Editing an antibody against 3-hydroxyacyl-CoA dehydrogenase

The target, a 3-hydroxyacyl-CoA dehydrogenase sequence from Enterobacteriaceae: MSCCWRLEGETALALSIKHHRPVVVYDLCASDTVVLAAAATNAPAATDKAVHYFQQQGKKVLRIADYPGLLVWRTVAMLINEALDAVQKGVASPQDVDTAMRLGVNYPHGPLAWGERLGWRRVLQLLENLQHHYGEERYRPSSLLRQKALMEKHHEQ

The starting antibody Fv: VH: QVQLQETGGGLVQPGGSMKISCVTSGFTLSSSDMSWVRQSPGKGLEWVAEIWAELFFGTTYYAPSVKGRFTVSRDDSQNMVYLQMNNLRAEDTGIYYCAQTNPRYQSLDYWGQGTTVTVSS VL: DIVLTQTPLTLPVSPGQRATISCRASQSLTAAKYNLLNWYQQKPGQPPKLLVHAASKLESGVPARFSGSGSGTDFTLTIHPVEPEDFATYYCQQFLQDPYTFGGGTKLEIK

Modelled complex:
């Protein structure tokens, strides 16, 4: 049984099929709460074992549907994308966006810092998975996100 | 009451490895960003590494001077933060502090007492 | 890397007088009209202690005799009047961009 947190945002079902084994994916909603989705192909015992594992650590487990990025990762990725869209449109500089979000709106770190630390390619992959899964325009990656992800890949080579 | 206590420092030869620890209490570690900062007479204060709260996936940052050699990690269930230091150099000598980081101001709001790492032949 | 230069290196002052400590940045620390600089106090044998965040905002429990000001590249920490417990080393720290660098320190000494 595999229990994994995937920043790329693949569904538990997709990972289960790809790796030929039971998969759950999870996300943190609060310090004591785990949000968990299980692949539809899991044997119930495999899913129950994963739930028990988190409960033994003192976590509350909330089961949700198997969506890319679950709750927290999806929200973070969408905010990063919206911040990049604002930068692309000339509304504000990257440093101004993050400063305004930290000091004006009381966000931790700011969305540009989130993207830099989490990885532009990971954010892009999640939004592409969401766009593929739902087909909704709100998940369309901004041009600047695509540019940053490409530059990230180039520097790693 | 926020308390931080570093342990595990000491003397190590150049090229050697050492792991130092930070015991935390009085706050929810899993909800906190934590940093390692070092201080030496020659270089002053230097931000070495940072690990973000679990809500932001525990992502890490390293100063260029230590990237590839140092690894920060956390064990929230045991209220512990760690710094694994490999391929140590003389310039890594100093007092190592763990600190609770405020992600709004990138300020170090609470500091431990520090543990001394000496890299010498 | 953003370099922070503190002057003076050592500041002798008598209790009751005004102390002014300067921090100059190699580039502007102003973004979205906020000033991205913090100040710390360090006494011998102790870790640093946060005094001021965002250039001018005093931390809870910090006496009103401390004040921070400045913008752009030039920032000051002022202590008036200086009390015996204020003799320590003071550091500025920028948070505009990583690595989040510190100044070299100013040692406040009894005159």

Antibody residues carry H: for the heavy chain or L: for the light, numbered sequentially along each chain. Target residues have no prefix.

The site is largely helical. The light chain lies along Q95 to L103, while the heavy chain covers the loop at P108 and H109, the helix from A113 to L118, and a patch around L7 and L28. All structures and binding outcomes here are predictions, untested by experiment. Each step edits the incumbent, the best design so far.

1. What happens with F to D at position H:56, in CDR-H2? Result: predicted affinity is higher, and this becomes the incumbent. The phenylalanine rests against P108 and W114, whereas the aspartate hydrogen-bonds to H109, suggesting that a small polar group suits this spot. Neighbors adjust too: H:E54 gains a backbone hydrogen bond with R6, while H:F57 leaves W73.

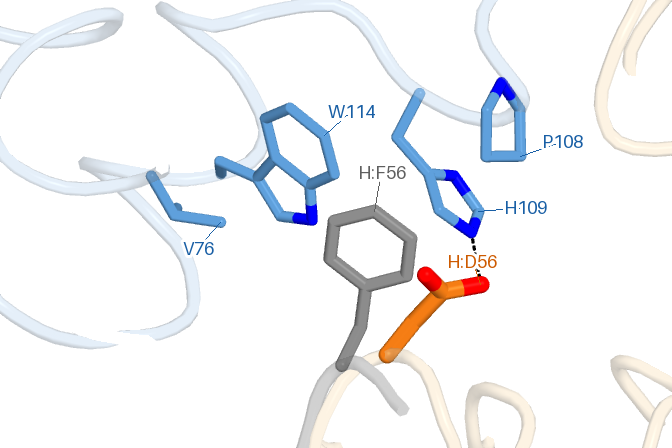
F to D at H:56, with the old side chain gray, the new one orange, and target residues including P108, H109 and W114 blue. The close-ups each come from a single predicted structure, whose polar contacts are dashed; the text counts only contacts that most of the models share.

2. How does S to K at position H:31, in CDR-H1, fare? Result: predicted affinity is far lower, so the incumbent stays. The serine has no stable contact with the target, yet with lysine the antibody cannot be placed reliably. The contacts do not explain why.

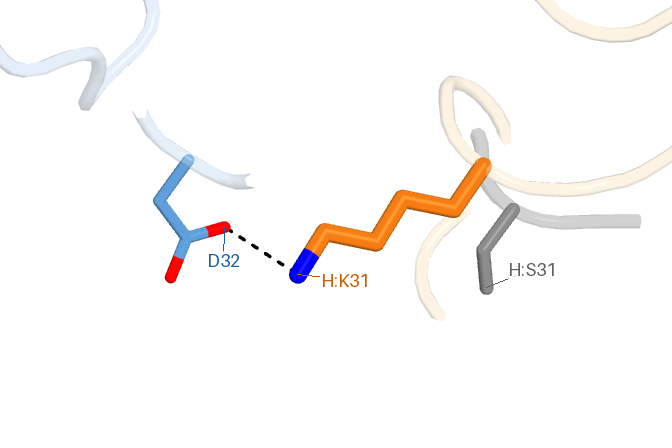
S to K at H:31, shown with target D32.

3. What comes of combining A to G at position H:53 and F to W at H:57, in CDR-H2, with Q to R at H:106, in CDR-H3? Result: higher predicted affinity, and all three carry forward. The tryptophan keeps the phenylalanine's contacts with R6, L7, V76 and L118, reaches V72 and W73, and hydrogen-bonds to D27. Its larger ring and NH donor plausibly suit this mostly hydrophobic pocket, though no edit is tested alone. Position H:53 stays off the target, while H:R106 newly meets R102 but sits near the similarly charged R117.

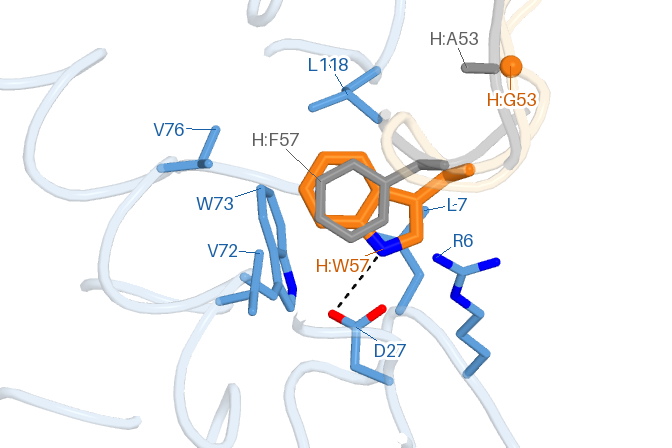
F to W at H:57 and A to G at H:53, with target residues including L7, D27, V72 and W73.

4. What about W to K at position H:57, plus Y to F at L:100 in CDR-L3? Result: predicted affinity is much lower, and neither is kept. No dependable binding arrangement emerges. Replacing the pocket-filling ring with a flexible, charged chain is the likelier cause, since L:Y100 only grazes R117, but the effects are not separated.

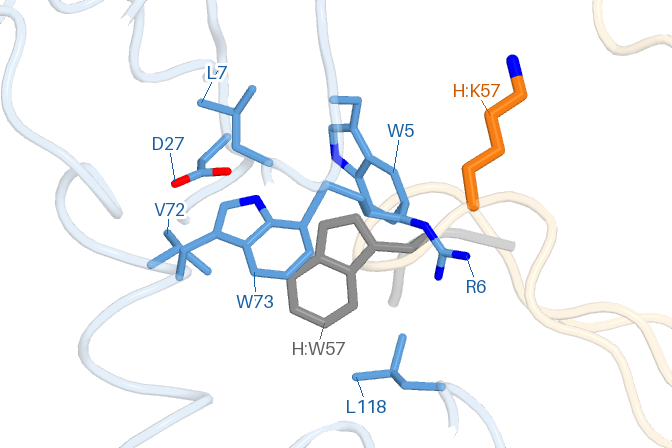
W to K at H:57, among target residues including L7, D27, W73 and L118.

5. Where do Y to I at position H:105, in CDR-H3, and Y to L at L:100 lead? Result: to higher predicted affinity and a new incumbent. H:Y105 lies against L103, which the isoleucine only brushes, and the leucine gives up L:Y100's faint touch on R117. Both aromatic rings become smaller aliphatic groups, but the reduced contacts do not account for the gain.

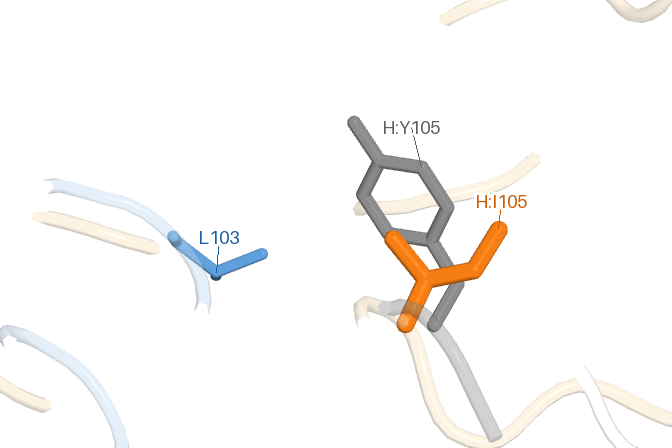
Y to I at H:105, shown with target L103.

6. How does CDR-H2 take L to G at position H:55, D to Y at H:56 and G to A at H:58? Result: predicted affinity is far lower, and the incumbent stands. Glycine surrenders most of the leucine's contact with L28 and A30. Tyrosine lies against P108, H109 and W114 but lacks the hydrogen bonds that the incumbent's aspartate makes to H109 and W114. Position H:58 stays out of contact, and H:E54 loses its salt bridge to K59. Any of the losses could contribute.

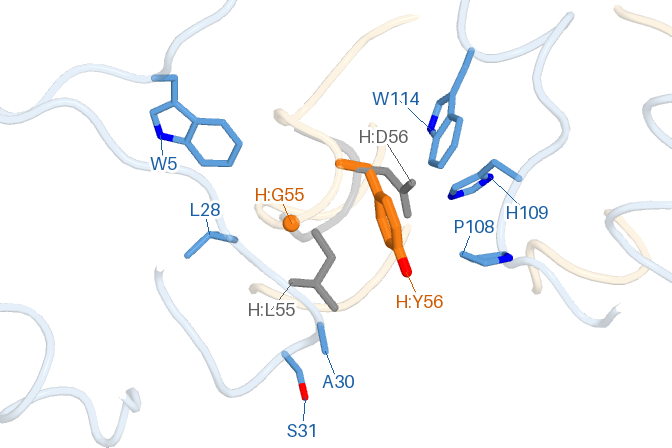
D to Y at H:56 and L to G at H:55, with target residues including L28, A30, H109 and W114.

7. What follows from D to E at position H:33 in CDR-H1, W to Y at H:52 in CDR-H2, and A to Y at L:31 in CDR-L1? Result: much lower predicted affinity, so all are dropped. In the incumbent, H:D33 hydrogen-bonds to H109, H:W52 spans H109, A113, W114 and R117, and L:A31 nestles against Q95 and T99. The variant has no trustworthy placement, perhaps because these positions depend on side-chain size.

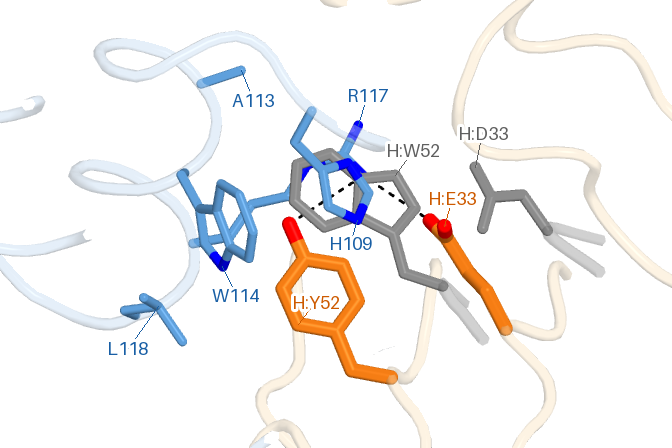
W to Y at H:52 and D to E at H:33, with target residues including H109, W114 and R117.

8. And E to Q at position H:50 and W to H at H:52, in CDR-H2, with D to E at L:98, in CDR-L3? Result: predicted affinity is far lower, leaving the incumbent in place. H:E50 and L:D98 form salt bridges with R117, which H:W52 also touches. The new complex is too uncertain to read, but neutralizing one acid, lengthening the other and shrinking the ring may disrupt the fit around that arginine.

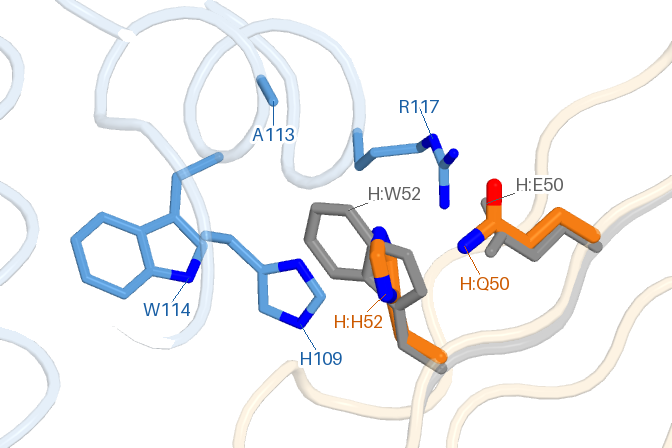
W to H at H:52 and E to Q at H:50, overlaid on the earlier design's pose, with target H109, A113, W114 and R117.

9. What does Q to S at position L:97, in CDR-L3, do? Result: predicted affinity is about the same, and the incumbent is retained. The shorter serine loses the glutamine's hydrogen bond to Q95, which therefore seems to contribute little.

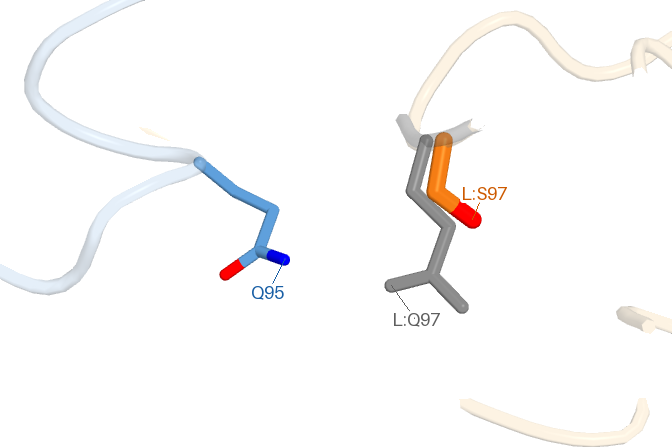
Q to S at L:97, shown with target Q95.

10. How do I to Y at position H:105, R to K at H:106 and Q to K at L:97 fare together? Result: predicted affinity is lower, and none carries forward. The restored tyrosine leans on L103 again, H:K106 keeps a positive charge near R117, and L:K97 only skims Q95. Given step 9, losing the Q95 hydrogen bond is unlikely to be the whole explanation.

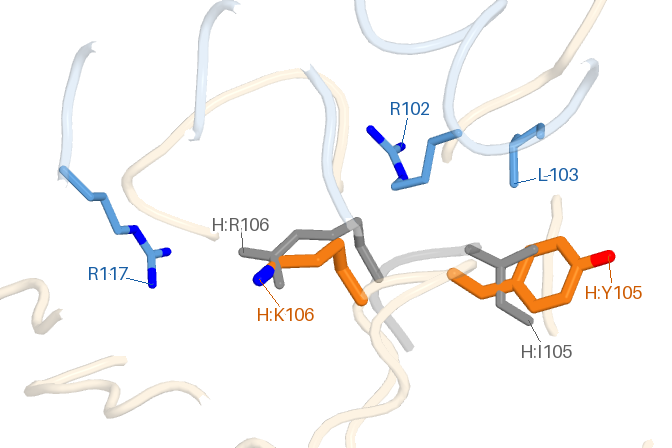
R to K at H:106 and I to Y at H:105, with target R102, L103 and R117.

11. What is the effect of L to Y at position H:55 and T to F at H:59, in CDR-H2, with Y to T at L:34, in CDR-L1? Result: the variant has far lower predicted affinity and is set aside. H:Y55 keeps A30 but loses L28, L:T34 keeps L103 but loses T99, and H:F59 meets R117 and L118 as the threonine does. H:E54 also leaves R6 and L28, and H:D56 loses its bond to H109, suggesting that added bulk displaces the loop.

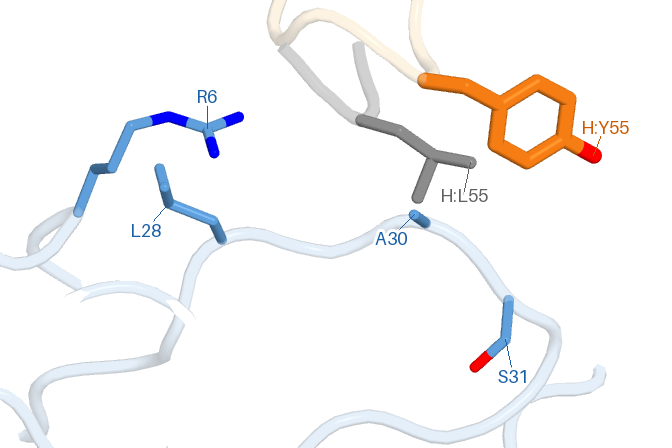
L to Y at H:55, with target R6, L28, A30 and S31.

12. What if L to V at position H:55 joins A to G at L:31 and Y to G at L:34? Result: predicted affinity is much lower, and the incumbent holds. The valine touches P108 instead of L28 and A30, and H:E54 parts from R6, L28 and K59. The glycines, lacking side chains, forfeit their positions' contacts along Q95, T99 and L103. New contacts from H:W52 and H:W57 apparently cannot compensate.

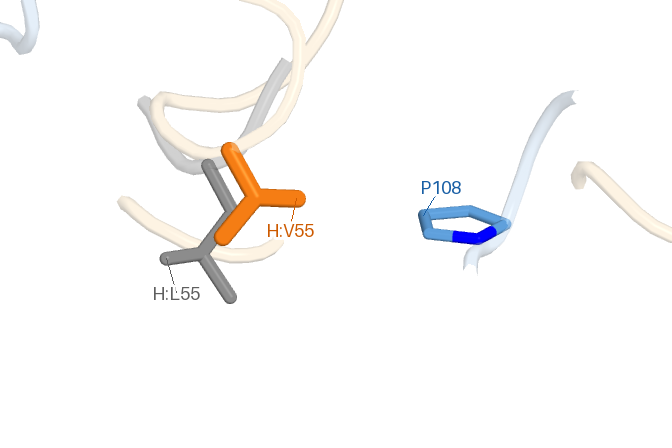
L to V at H:55, with the old binder overlaid on the new pose and target P108 shown.

13. How does CDR-H3 respond to P to E at position H:103? Result: with far lower predicted affinity, so proline stays. The proline sits against H109 and makes a backbone hydrogen bond with R102, whereas glutamate contacts P108 instead. Proline's rigid ring may hold the loop in a suitable shape.

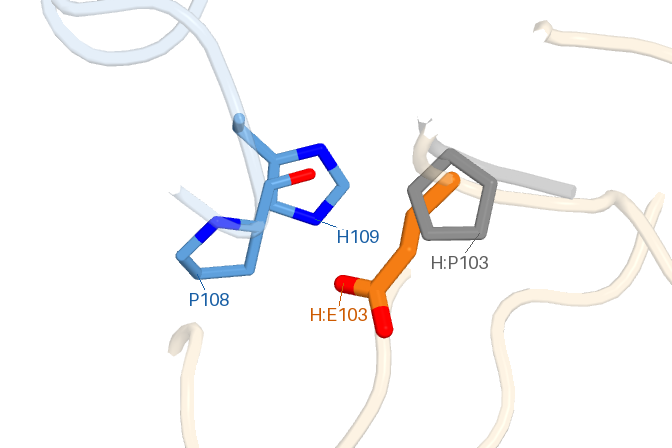
P to E at H:103, with target P108 and H109.

14. What do L to M at position H:55 and L to F at L:36, in CDR-L1, bring? Result: predicted affinity is far lower, and both are discarded. H:L55 rests on L28 and A30, and L:L36 on T99. The replacements remain hydrophobic yet yield no reliable complex, so shape may matter at one or both positions.

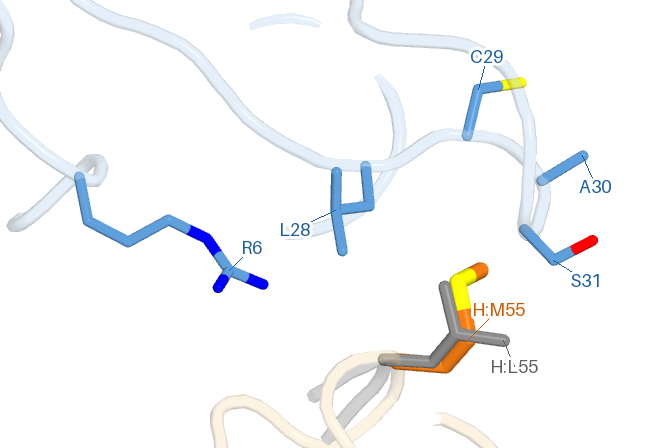
L to M at H:55, with target residues including L28, C29 and A30.

The best design is the incumbent from step 5, with far higher predicted affinity than the start. It carries H:G53, H:D56, H:W57, H:I105, H:R106 and L:L100: VH: QVQLQETGGGLVQPGGSMKISCVTSGFTLSSSDMSWVRQSPGKGLEWVAEIWGELDWGTTYYAPSVKGRFTVSRDDSQNMVYLQMNNLRAEDTGIYYCAQTNPRIRSLDYWGQGTTVTVSS VL: DIVLTQTPLTLPVSPGQRATISCRASQSLTAAKYNLLNWYQQKPGQPPKLLVHAASKLESGVPARFSGSGSGTDFTLTIHPVEPEDFATYYCQQFLQDPLTFGGGTKLEIK

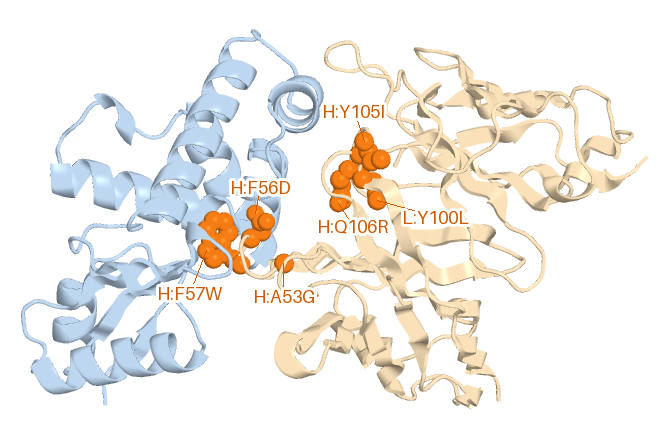
The whole final complex, with the target pale blue, the binder pale orange and side chains that differ from the start as orange spheres.

The predictions favor an interface built around CDR-H2: a large aromatic at H:57 for the pocket by D27 and W73, a small hydrogen-bond acceptor at H:56 for H109 and W114, tryptophan at H:52, and leucine at H:55 against L28 and A30. They also favor keeping H:P103 and H:D33 by H109, the acids H:E50 and L:D98 around R117, and L:A31, L:Y34 and L:L36 along the T99 helix, with aliphatic residues at H:105 and L:100. Of these preferences, only those at H:56 and H:103 rest on single edits.

The predictions argue against lysine at H:31, glutamate at H:103, and combinations that put charge at H:57, shrink H:52, replace H:L55 or strip side chains from CDR-L1.